Side-chain preferences of a nanobody against a Sphingomonas GFA family protein

The site considered here, on a GFA family protein from Sphingomonas, poses a mixed chemical problem. A helix displays charged side chains among small alanines, while the neighbouring surface offers aromatic rings and the exposed backbone of a loop. A binder must cover this surface while compensating its polar groups for the water they lose.

Target sequence: MQGGCNCRHVRYRLTAEPIVVNCCHCRMCQRSSGSAFALNVMIEAEHVEMAGEGAPELFEPESTDSAAQGSARCPRCATVLWGYHRAFGLDFCFVRAGTLDFSREVQPSAHFFTVTKHPWIALPGDVPAFEGLPEPHEPPPWGEAGQRRIDAVLARRAGDLPDAASEAKGRGSALSQRQVSIP

Starting nanobody: EVQLLESGGGEVQPGGSLRLSCAASGFTFSEYNMSWYRQAPGKQREWVSTILKSGDTDYAESVKGRFTISRDNAKNTLYLQMSSLRAEDTAVYYCARFKLVLSKTSFGLDFVWGQGTLVTVKP

Folding the sequences together gives this model.
Amino acid sequence: MQGGCNCRHVRYRLTAEPIVVNCCHCRMCQRSSGSAFALNVMIEAEHVEMAGEGAPELFEPESTDSAAQGSARCPRCATVLWGYHRAFGLDFCFVRAGTLDFSREVQPSAHFFTVTKHPWIALPGDVPAFEGLPEPHEPPPWGEAGQRRIDAVLARRAGDLPDAASEAKGRGSALSQRQVSIP
Amino acid sequence: EVQLLESGGGEVQPGGSLRLSCAASGFTFSEYNMSWYRQAPGKQREWVSTILKSGDTDYAESVKGRFTISRDNAKNTLYLQMSSLRAEDTAVYYCARFKLVLSKTSFGLDFVWGQGTLVTVKP
């Protein structure tokens, strides 16, 4: 799959299948996309390759305590190509499906945060939908194969983490939303 | 209380073998992915190998073909069979468990590691 920005300065290629295609209806995704939702193609950053001479710039919002970590944007036309999620750092890209050349061939495999979905949107009955994210006991929409891909990257990343990972251990299995500085 | 206790470290000659063990307690071992990390003196910790709860394995390039990770869920024990050891394998080896945790509103990493066991490969 190939894609890029409006001005074609930044071109990219996906070198693997998506882990999951999620339609996120949260308020942050609505604002950051300027739309009713963001359609995200989740993939390992190592599988997003530049297909030209242009490169995106990383934009990190100042003083955010949100789940969003920042975005990769074209420095010339400001098209947002992909976002980052704080829980996954820079090791995973959430590619904006609308920037793919054949974006109409991309369909969501899951809907997240339907609690804030705009009421005029009708969801297909055959696609899993969650009021937030899947509950811990529910099977994730990326399946076992997607989980293995996620876990493999997280294992390598965890070896590079500072003492913050050790501090998270103090609460056992408690979820941590710790902010990590990213260059 | 979650505990990971590494053992099996020691001194060995180049080309030798060691088997490290990690005894786990305080959690459901079979639900977690398990990894080995190492830290040589004066260096940052580095990832060595992972075995997922599915049984799938992965290795750092520097140890591929020489180290074998395995787990015994009935004994709550993680293993690392090290062979063809080299001087650069000298390090403290750490066992770790991890899992991506979902809540209603966020993702997180449940990550815990042990105190380590020293492996010394003498010249």
């Amino acid at each position: 799959m190939q894609g890029g920005c409006n001005c074609r300065h930044v071109r990219y290629r996906l070198t693997a299948e998506p882990i999951v295609v999620n339609c996120c209806h949260c308020r942050m995704c609505q604002r950051s996309s300027g739309s009713a939702f963001a359609l995200n193609v989740m993939i390992e950053a190592e599988h997003v390759e530049m297909a030209g001479e242009g490169a995106p710039e990383l934009f990190e919002p100042e003083s955010t305590d949100s789940a969003a970590q920042g975005s990769a944007r074209c420095p010339r036309c400001a098209t947002v190509l992909w976002g980052y999620h704080r829980a996954f750092g820079l090791d995973f890209c959430f590619v904006r499906a609308g920037t793919l050349d054949f974006s109409r061939e991309v369909q969501p495999s899951a809907h997240f945060f339907t609690v804030t979905k705009h009421p005029w949107i009708a969801l297909p009955g055959d696609v899993p939908a969650f009021e937030g994210l899947p509950e811990p006991h529910e099977p994730p929409p990326w399946g076992e194969a997607g989980q293995r891909r996620i876990d493999a990257v997280l294992a390598r990343r965890a070896g590079d983490l500072p003492d913050a990972a050790s501090e998270a251990k103090g609460r056992g299995s408690a979820l941590s939303q710790r902010q990590v500085s990213i260059p | 209380e979650v505990q990971l206790l590494e053992s099996g470290g020691g001194e060995v000659q180049p080309g030798g073998s060691l088997r490290l063990s990690c005894a786990a307690s305080g959690f459901t071992f079979s639900e977690y992915n398990m990894s080995w990390y190492r830290q040589a003196p004066g260096k940052q910790r580095e990832w060595v190998s992972t075995i997922l709860k599915s049984g799938d394995t992965d290795y750092a390039e520097s140890v591929k073909g020489r180290f074998t990770i395995s787990r015994d869920n009935a004994k709550n024990t993680l293993y690392l069979q090290m062979s063809s050891l080299r001087a650069e394998d000298t390090a403290v080896y750490y066992c770790a468990r991890f899992k991506l945790v979902l809540s209603k509103t966020s993702f997180g990493l449940d990550f815990v590691w042990g105190q380590g066991t020293l492996v010394t490969v003498k010249p």

All structures and outcomes described here come from computation, and none has been measured. Residues are numbered sequentially along each chain, not by an antibody scheme. Each mutant carries substitutions in the nanobody and is compared with the baseline, the best design up to that point.

1. K104G removes a CDR3 lysine that rests against target Glu135 and shares a backbone hydrogen bond with Leu133. The mutant ranks higher and becomes the baseline. The pose shifts, and Gly104 bonds to the backbones of both target Leu133 and Pro134. Glycine's conformational freedom probably lets the two main chains align more closely.

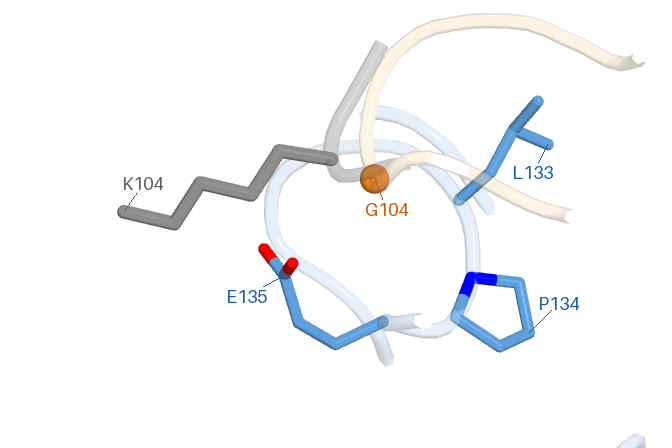
K104G beside target Leu133, Pro134 and Glu135, with the old side chain in gray, the new residue in orange and the target in blue. Each close-up shows one of several predicted models, with close polar atoms joined by dashes; the text follows the consensus of the predictions, so the two can differ.

2. D56E lengthens the CDR2 aspartate that forms a salt bridge with target Arg148. The ranking is essentially unchanged, and Asp56 stays. Glutamate makes the same bridge, which suggests that the flexible arginine accommodates an acid of either length.

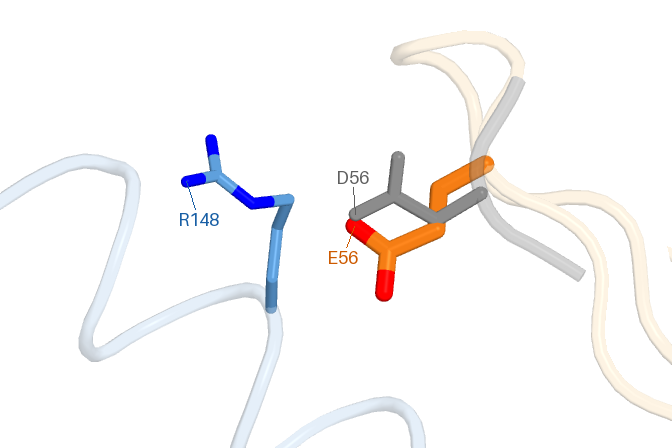
D56E beside target Arg148.

3. T105V exchanges a hydroxyl for a methyl group on a CDR3 residue that only grazes target Phe113 and Leu133. This mutant ranks about level with the baseline and is not kept. Valine remains peripheral, which may explain the indifference, although the pose shifts and nanobody Phe111 gains contact with target Leu161.

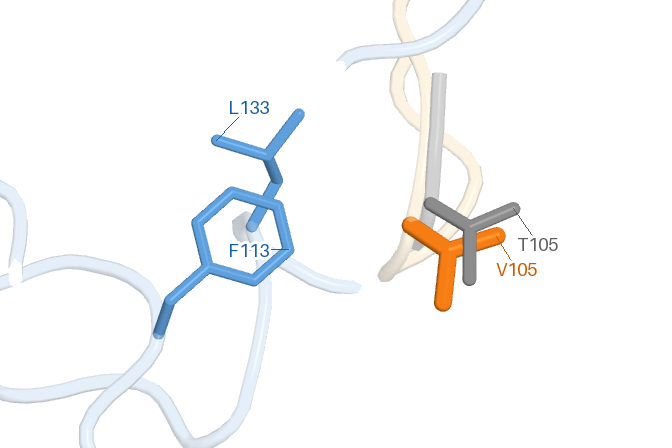
T105V near target Phe113 and Leu133.

4. L102F enlarges a CDR3 leucine lying against target Pro134 and Trp142, while T105G strips the side chain that grazes Phe113 and Leu133. Together they rank lower. Phe102 adds contact with target Leu133, but the pose moves and nanobody Gly104 loses both backbone hydrogen bonds. That loss is a plausible cause, though either substitution could produce it.

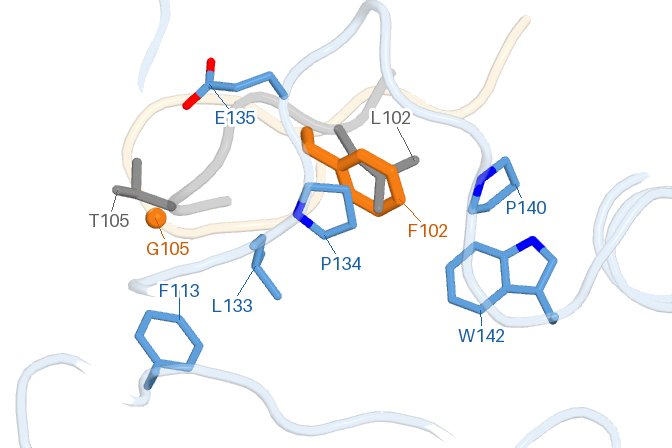
L102F and T105G among target Phe113, Leu133, Pro134 and Trp142.

5. N33L replaces the CDR1 asparagine hydrogen-bonded to target Asp151, and G104Y puts a ring on the glycine paired with target Leu133 and Pro134. The mutant ranks far lower. No reliable pose emerges, so its contacts are unknown. Leucine cannot supply the side-chain hydrogen bond and tyrosine may disturb the backbone pairing, but their effects cannot be separated.

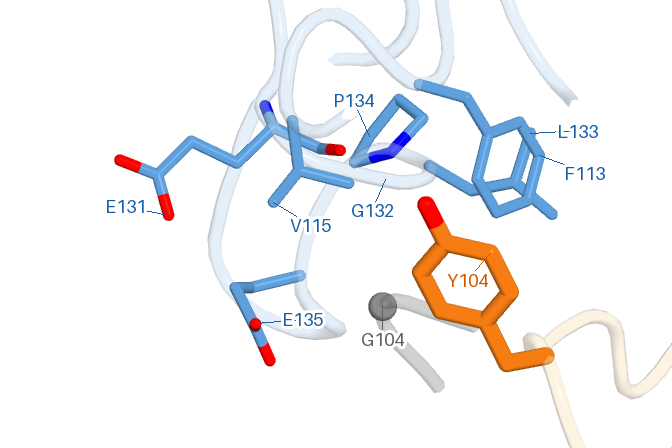
G104Y laid onto the baseline pose, near target Glu131, Leu133, Pro134 and Glu135.

6. D58E extends the CDR2 acid bridged to target Arg156, and G104W replaces the glycine bonded to the target loop. This pair ranks far lower than the baseline. In a shifted pose, Glu58 keeps its bridge, while Trp104 touches target Val115, Glu131, Gly132 and Glu135 but lacks the bond to Pro134. The added packing may be a poor exchange for that bond, although D58E could also contribute.

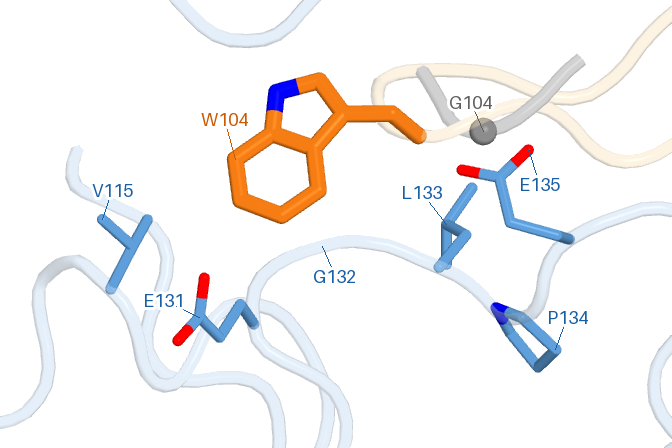
G104W among target Val115, Glu131, Gly132, Leu133, Pro134 and Glu135.

7. N33R places a positive charge where the asparagine hydrogen-bonds to target Asp151. The result ranks far lower, and the complex cannot be modelled with confidence. Although arginine could in principle pair with aspartate, it is probably too long for a space that suits a short amide.

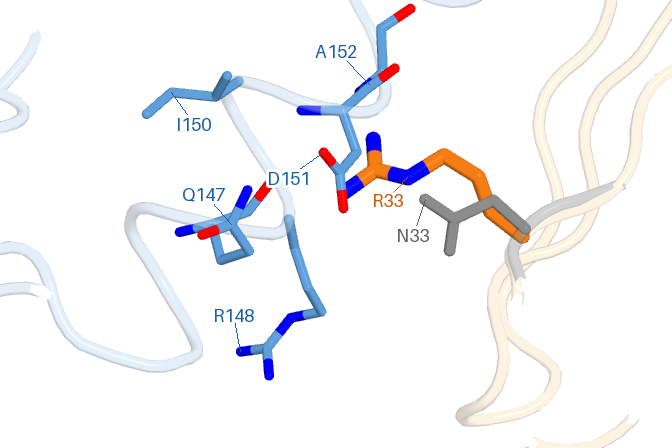
N33R laid onto the baseline pose, near target Gln147, Arg148 and Asp151.

8. S35F enlarges a CDR1 serine in slight contact with target Ala155, and L102W enlarges the leucine against target Pro134 and Trp142. The double mutant ranks far lower. With no dependable pose to inspect, crowding by one or both rings is only a conjecture.

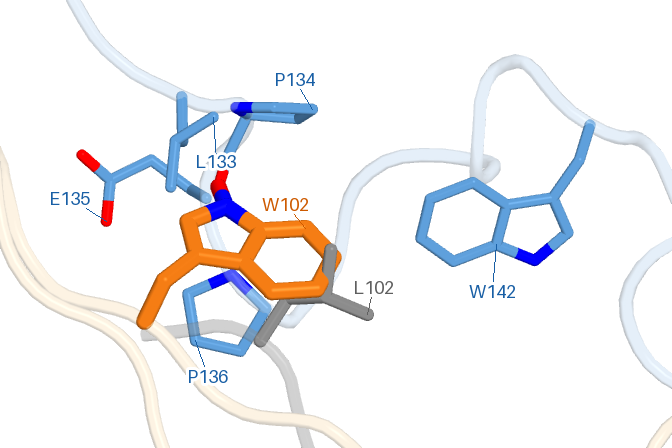
L102W near target Leu133, Pro134, Pro136 and Trp142.

9. D56E, at the bridge to target Arg148, is now combined with G104R, at the backbone pairing with Leu133 and Pro134. The combination ranks lower. Glu56 keeps its bridge, and Arg104 forms new ones with target Glu131 and Glu135, but the bond to Pro134 disappears. Since D56E alone is neutral, G104R is the likely cause: backbone fit apparently matters more here than complementary charge.

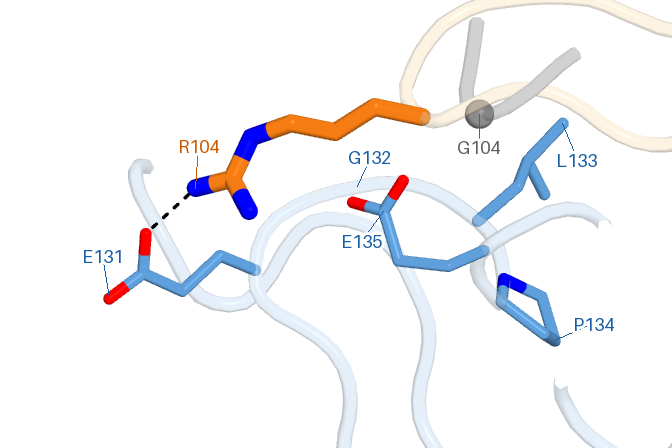
G104R beside target Glu131, Leu133, Pro134 and Glu135.

10. L52F introduces a ring in place of the CDR2 leucine resting on target Arg148 and Asp151. It ranks higher and joins K104G in the baseline. Phe52 retains both contacts and reaches target Ala152, while nanobody Phe107 gains contact with target His85. The broader, flat side chain seems to cover the helix more completely.

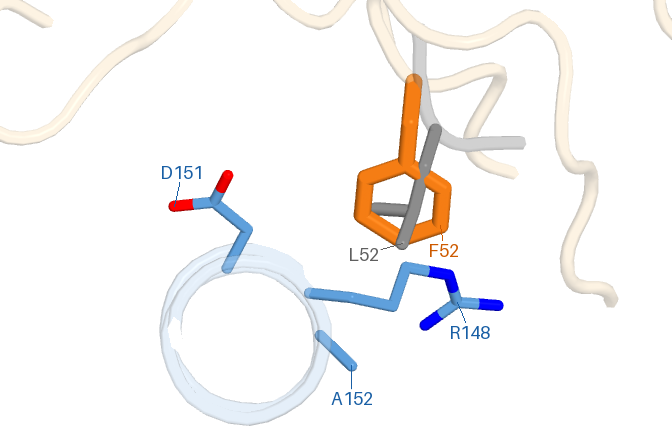
L52F against target Arg148, Asp151 and Ala152.

11. F107M puts a flexible chain in place of the CDR3 ring that contacts target His85, Ala87, Phe88, Leu133 and Trp142. The ranking hardly moves, so the baseline stands. Methionine keeps the contacts with His85, Phe88 and Leu133, suggesting that this patch accepts a nonpolar partner without requiring an aromatic one.

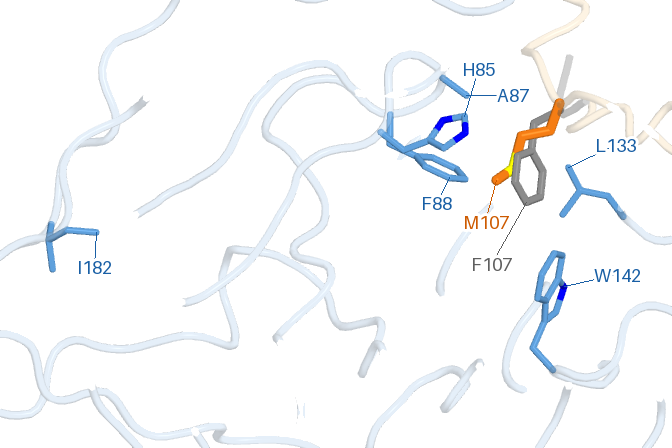
F107M among target His85, Ala87, Phe88, Leu133 and Trp142.

12. S103N alters a CDR3 serine that skims target Pro134, Glu135 and Pro136, while F107I replaces the ring on the patch around target Phe88. The mutant ranks higher, and both substitutions are carried forward. Asn103 remains marginal, Ile107 packs only against Phe88, and nanobody Leu100 loses contact with target Leu154. These contacts do not explain the gain, and neither substitution can be credited alone.

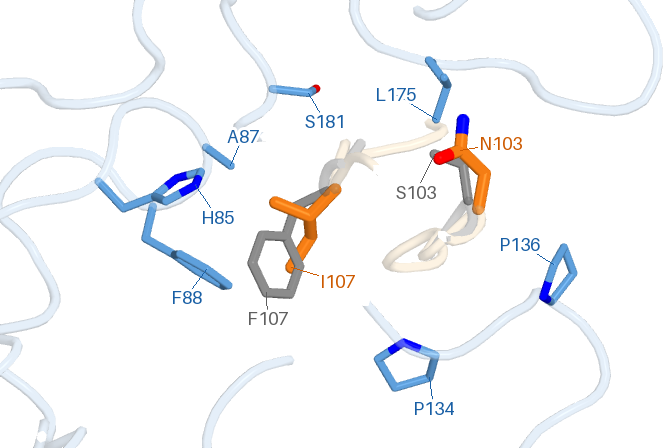
F107I and S103N with target His85, Ala87, Phe88, Pro134 and Pro136.

13. L100E substitutes an acid for the CDR3 leucine lying against target Phe88. The mutant ranks far lower and yields no trustworthy pose. A likely reason is the cost of removing water from a carboxylate beside a nonpolar surface, perhaps compounded by repulsion from target Asp151.

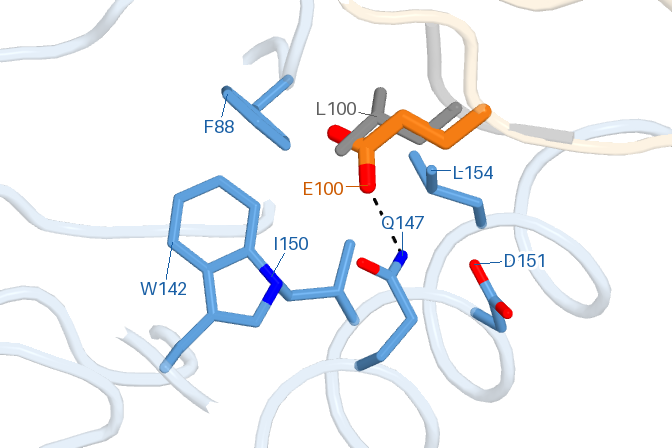
L100E near target Phe88, Trp142, Asp151 and Leu154.

14. T105I and L109V alter two lightly engaged CDR3 residues, the first near target Phe113, Leu133 and Ile182, the second near Leu154 and Ala174. The pair ranks about the same as the baseline and is set aside. Ile105 stays peripheral, while Val109 and nanobody Phe98 settle against target Leu154. This extra nonpolar contact appears to bring little net benefit.

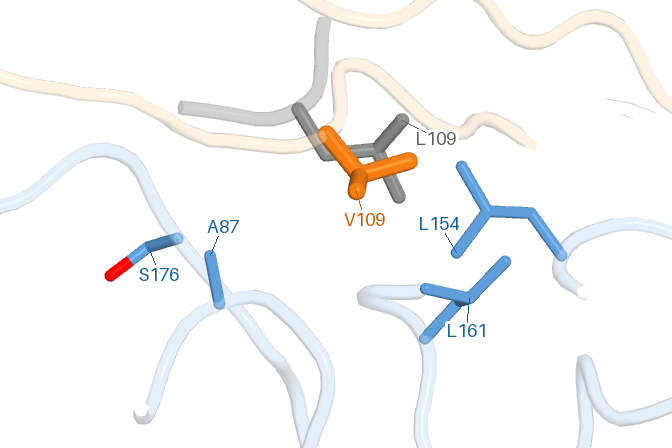
L109V near target Ala87, Leu154, Leu161 and Ser176.

15. S35Y installs a phenol where the serine just reaches target Ala155. It ranks lower. Tyr35 does pack against Ala155, but nanobody Phe52 and Phe98 both lose contact with target Asp151. The ring probably disturbs how its neighbours meet the helix, a reading consistent with the earlier mutant containing S35F.

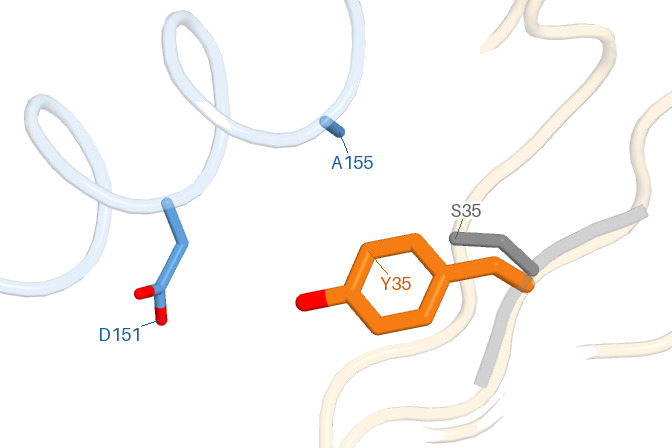
S35Y beside target Asp151 and Ala155.

16. F52W expands the ring covering target Arg148, Asp151 and Ala152, and S106H replaces a CDR3 serine resting on target Ser181. The two together rank far lower, leaving the pose uncertain. Either larger side chain may exceed the available room, but this mutant does not show which.

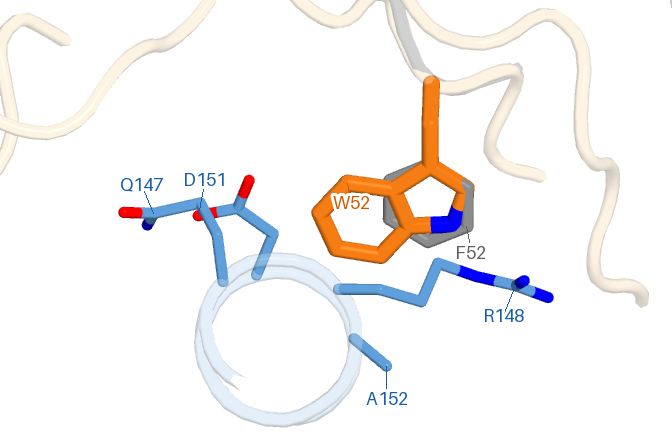
F52W laid onto the baseline pose, beside target Gln147, Arg148, Asp151 and Ala152.

17. D56K reverses the charge paired with target Arg148, while S106D makes an acid of the serine against target Ser181. The mutant ranks lower. Lys56 finds no stable partner, nanobody Phe52 loses contact with Arg148, and Asp106 only brushes the target. The broken salt bridge is a reasonable explanation, although S106D may share responsibility.

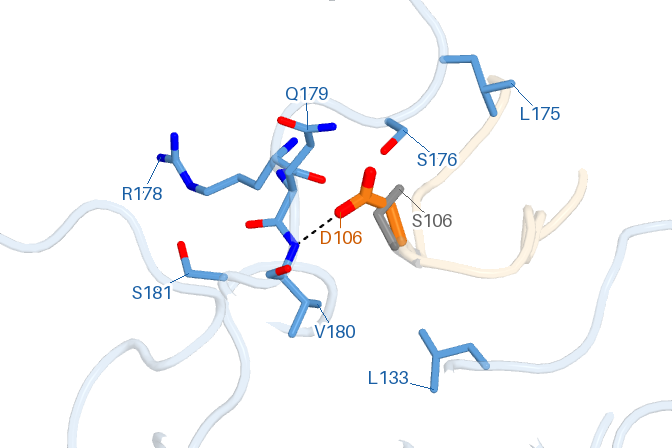
S106D near target Leu133, Arg178, Gln179, Val180 and Ser181.

18. G108T and V112Y enlarge CDR3 residues in faint contact with target Leu175 and Ala168, respectively. There is no appreciable change in rank, and neither is retained. Thr108 remains marginal, whereas Tyr112 lies against target Gly170 and Arg171 and hydrogen-bonds to their backbones. This stretch may be mobile, so that ordering it offsets the new bonds.

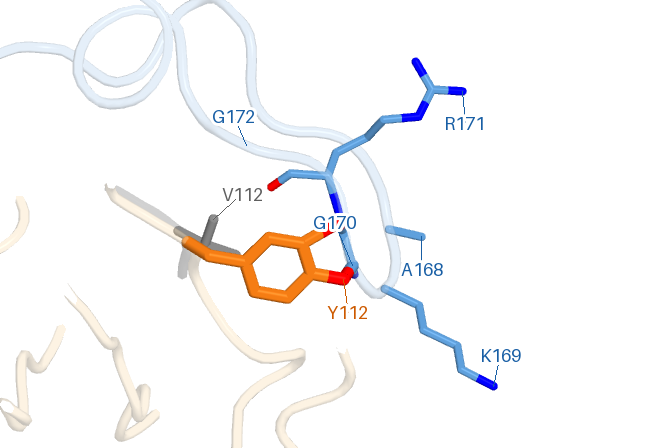
V112Y beside target Ala168, Gly170 and Arg171.

The best design overall is mutant 12, which carries L52F, S103N, K104G and F107I. It ranks far higher than the starting nanobody, and its interface is predicted with confidence.

Final sequence: EVQLLESGGGEVQPGGSLRLSCAASGFTFSEYNMSWYRQAPGKQREWVSTIFKSGDTDYAESVKGRFTISRDNAKNTLYLQMSSLRAEDTAVYYCARFKLVLNGTSIGLDFVWGQGTLVTVKP

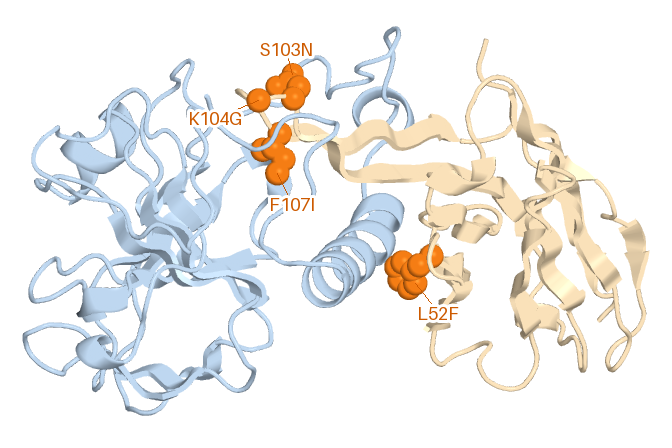
The final complex, with the target in pale blue, the nanobody in pale orange and the side chains that differ from the start as orange spheres.

Along the target helix, the predictions favor a short hydrogen-bonding residue, nanobody Asn33, opposite Asp151, and acids at nanobody positions 56 and 58 opposite Arg148 and Arg156. They prefer phenylalanine to leucine at position 52, and a small residue at 35. Nanobody Tyr37, Trp47, Phe98 and Phe111 also cover the helix, and its Arg45 pairs with target Asp163, although no mutant tests these positions.

In CDR3, the predictions favor leucines at 100 and 102, against target Phe88 and Trp142 respectively, and a nonpolar side chain at 107, with isoleucine ranking best when accompanied by Asn103. Glycine is preferred at 104, where the backbone pairs with target Leu133 and Pro134. Added contacts at the margins bring little. For predicted binding, the changes to avoid are a negative charge at 100, bulk at 33, 35 or 104, and combinations that break the backbone pairing or the salt bridge to target Arg148.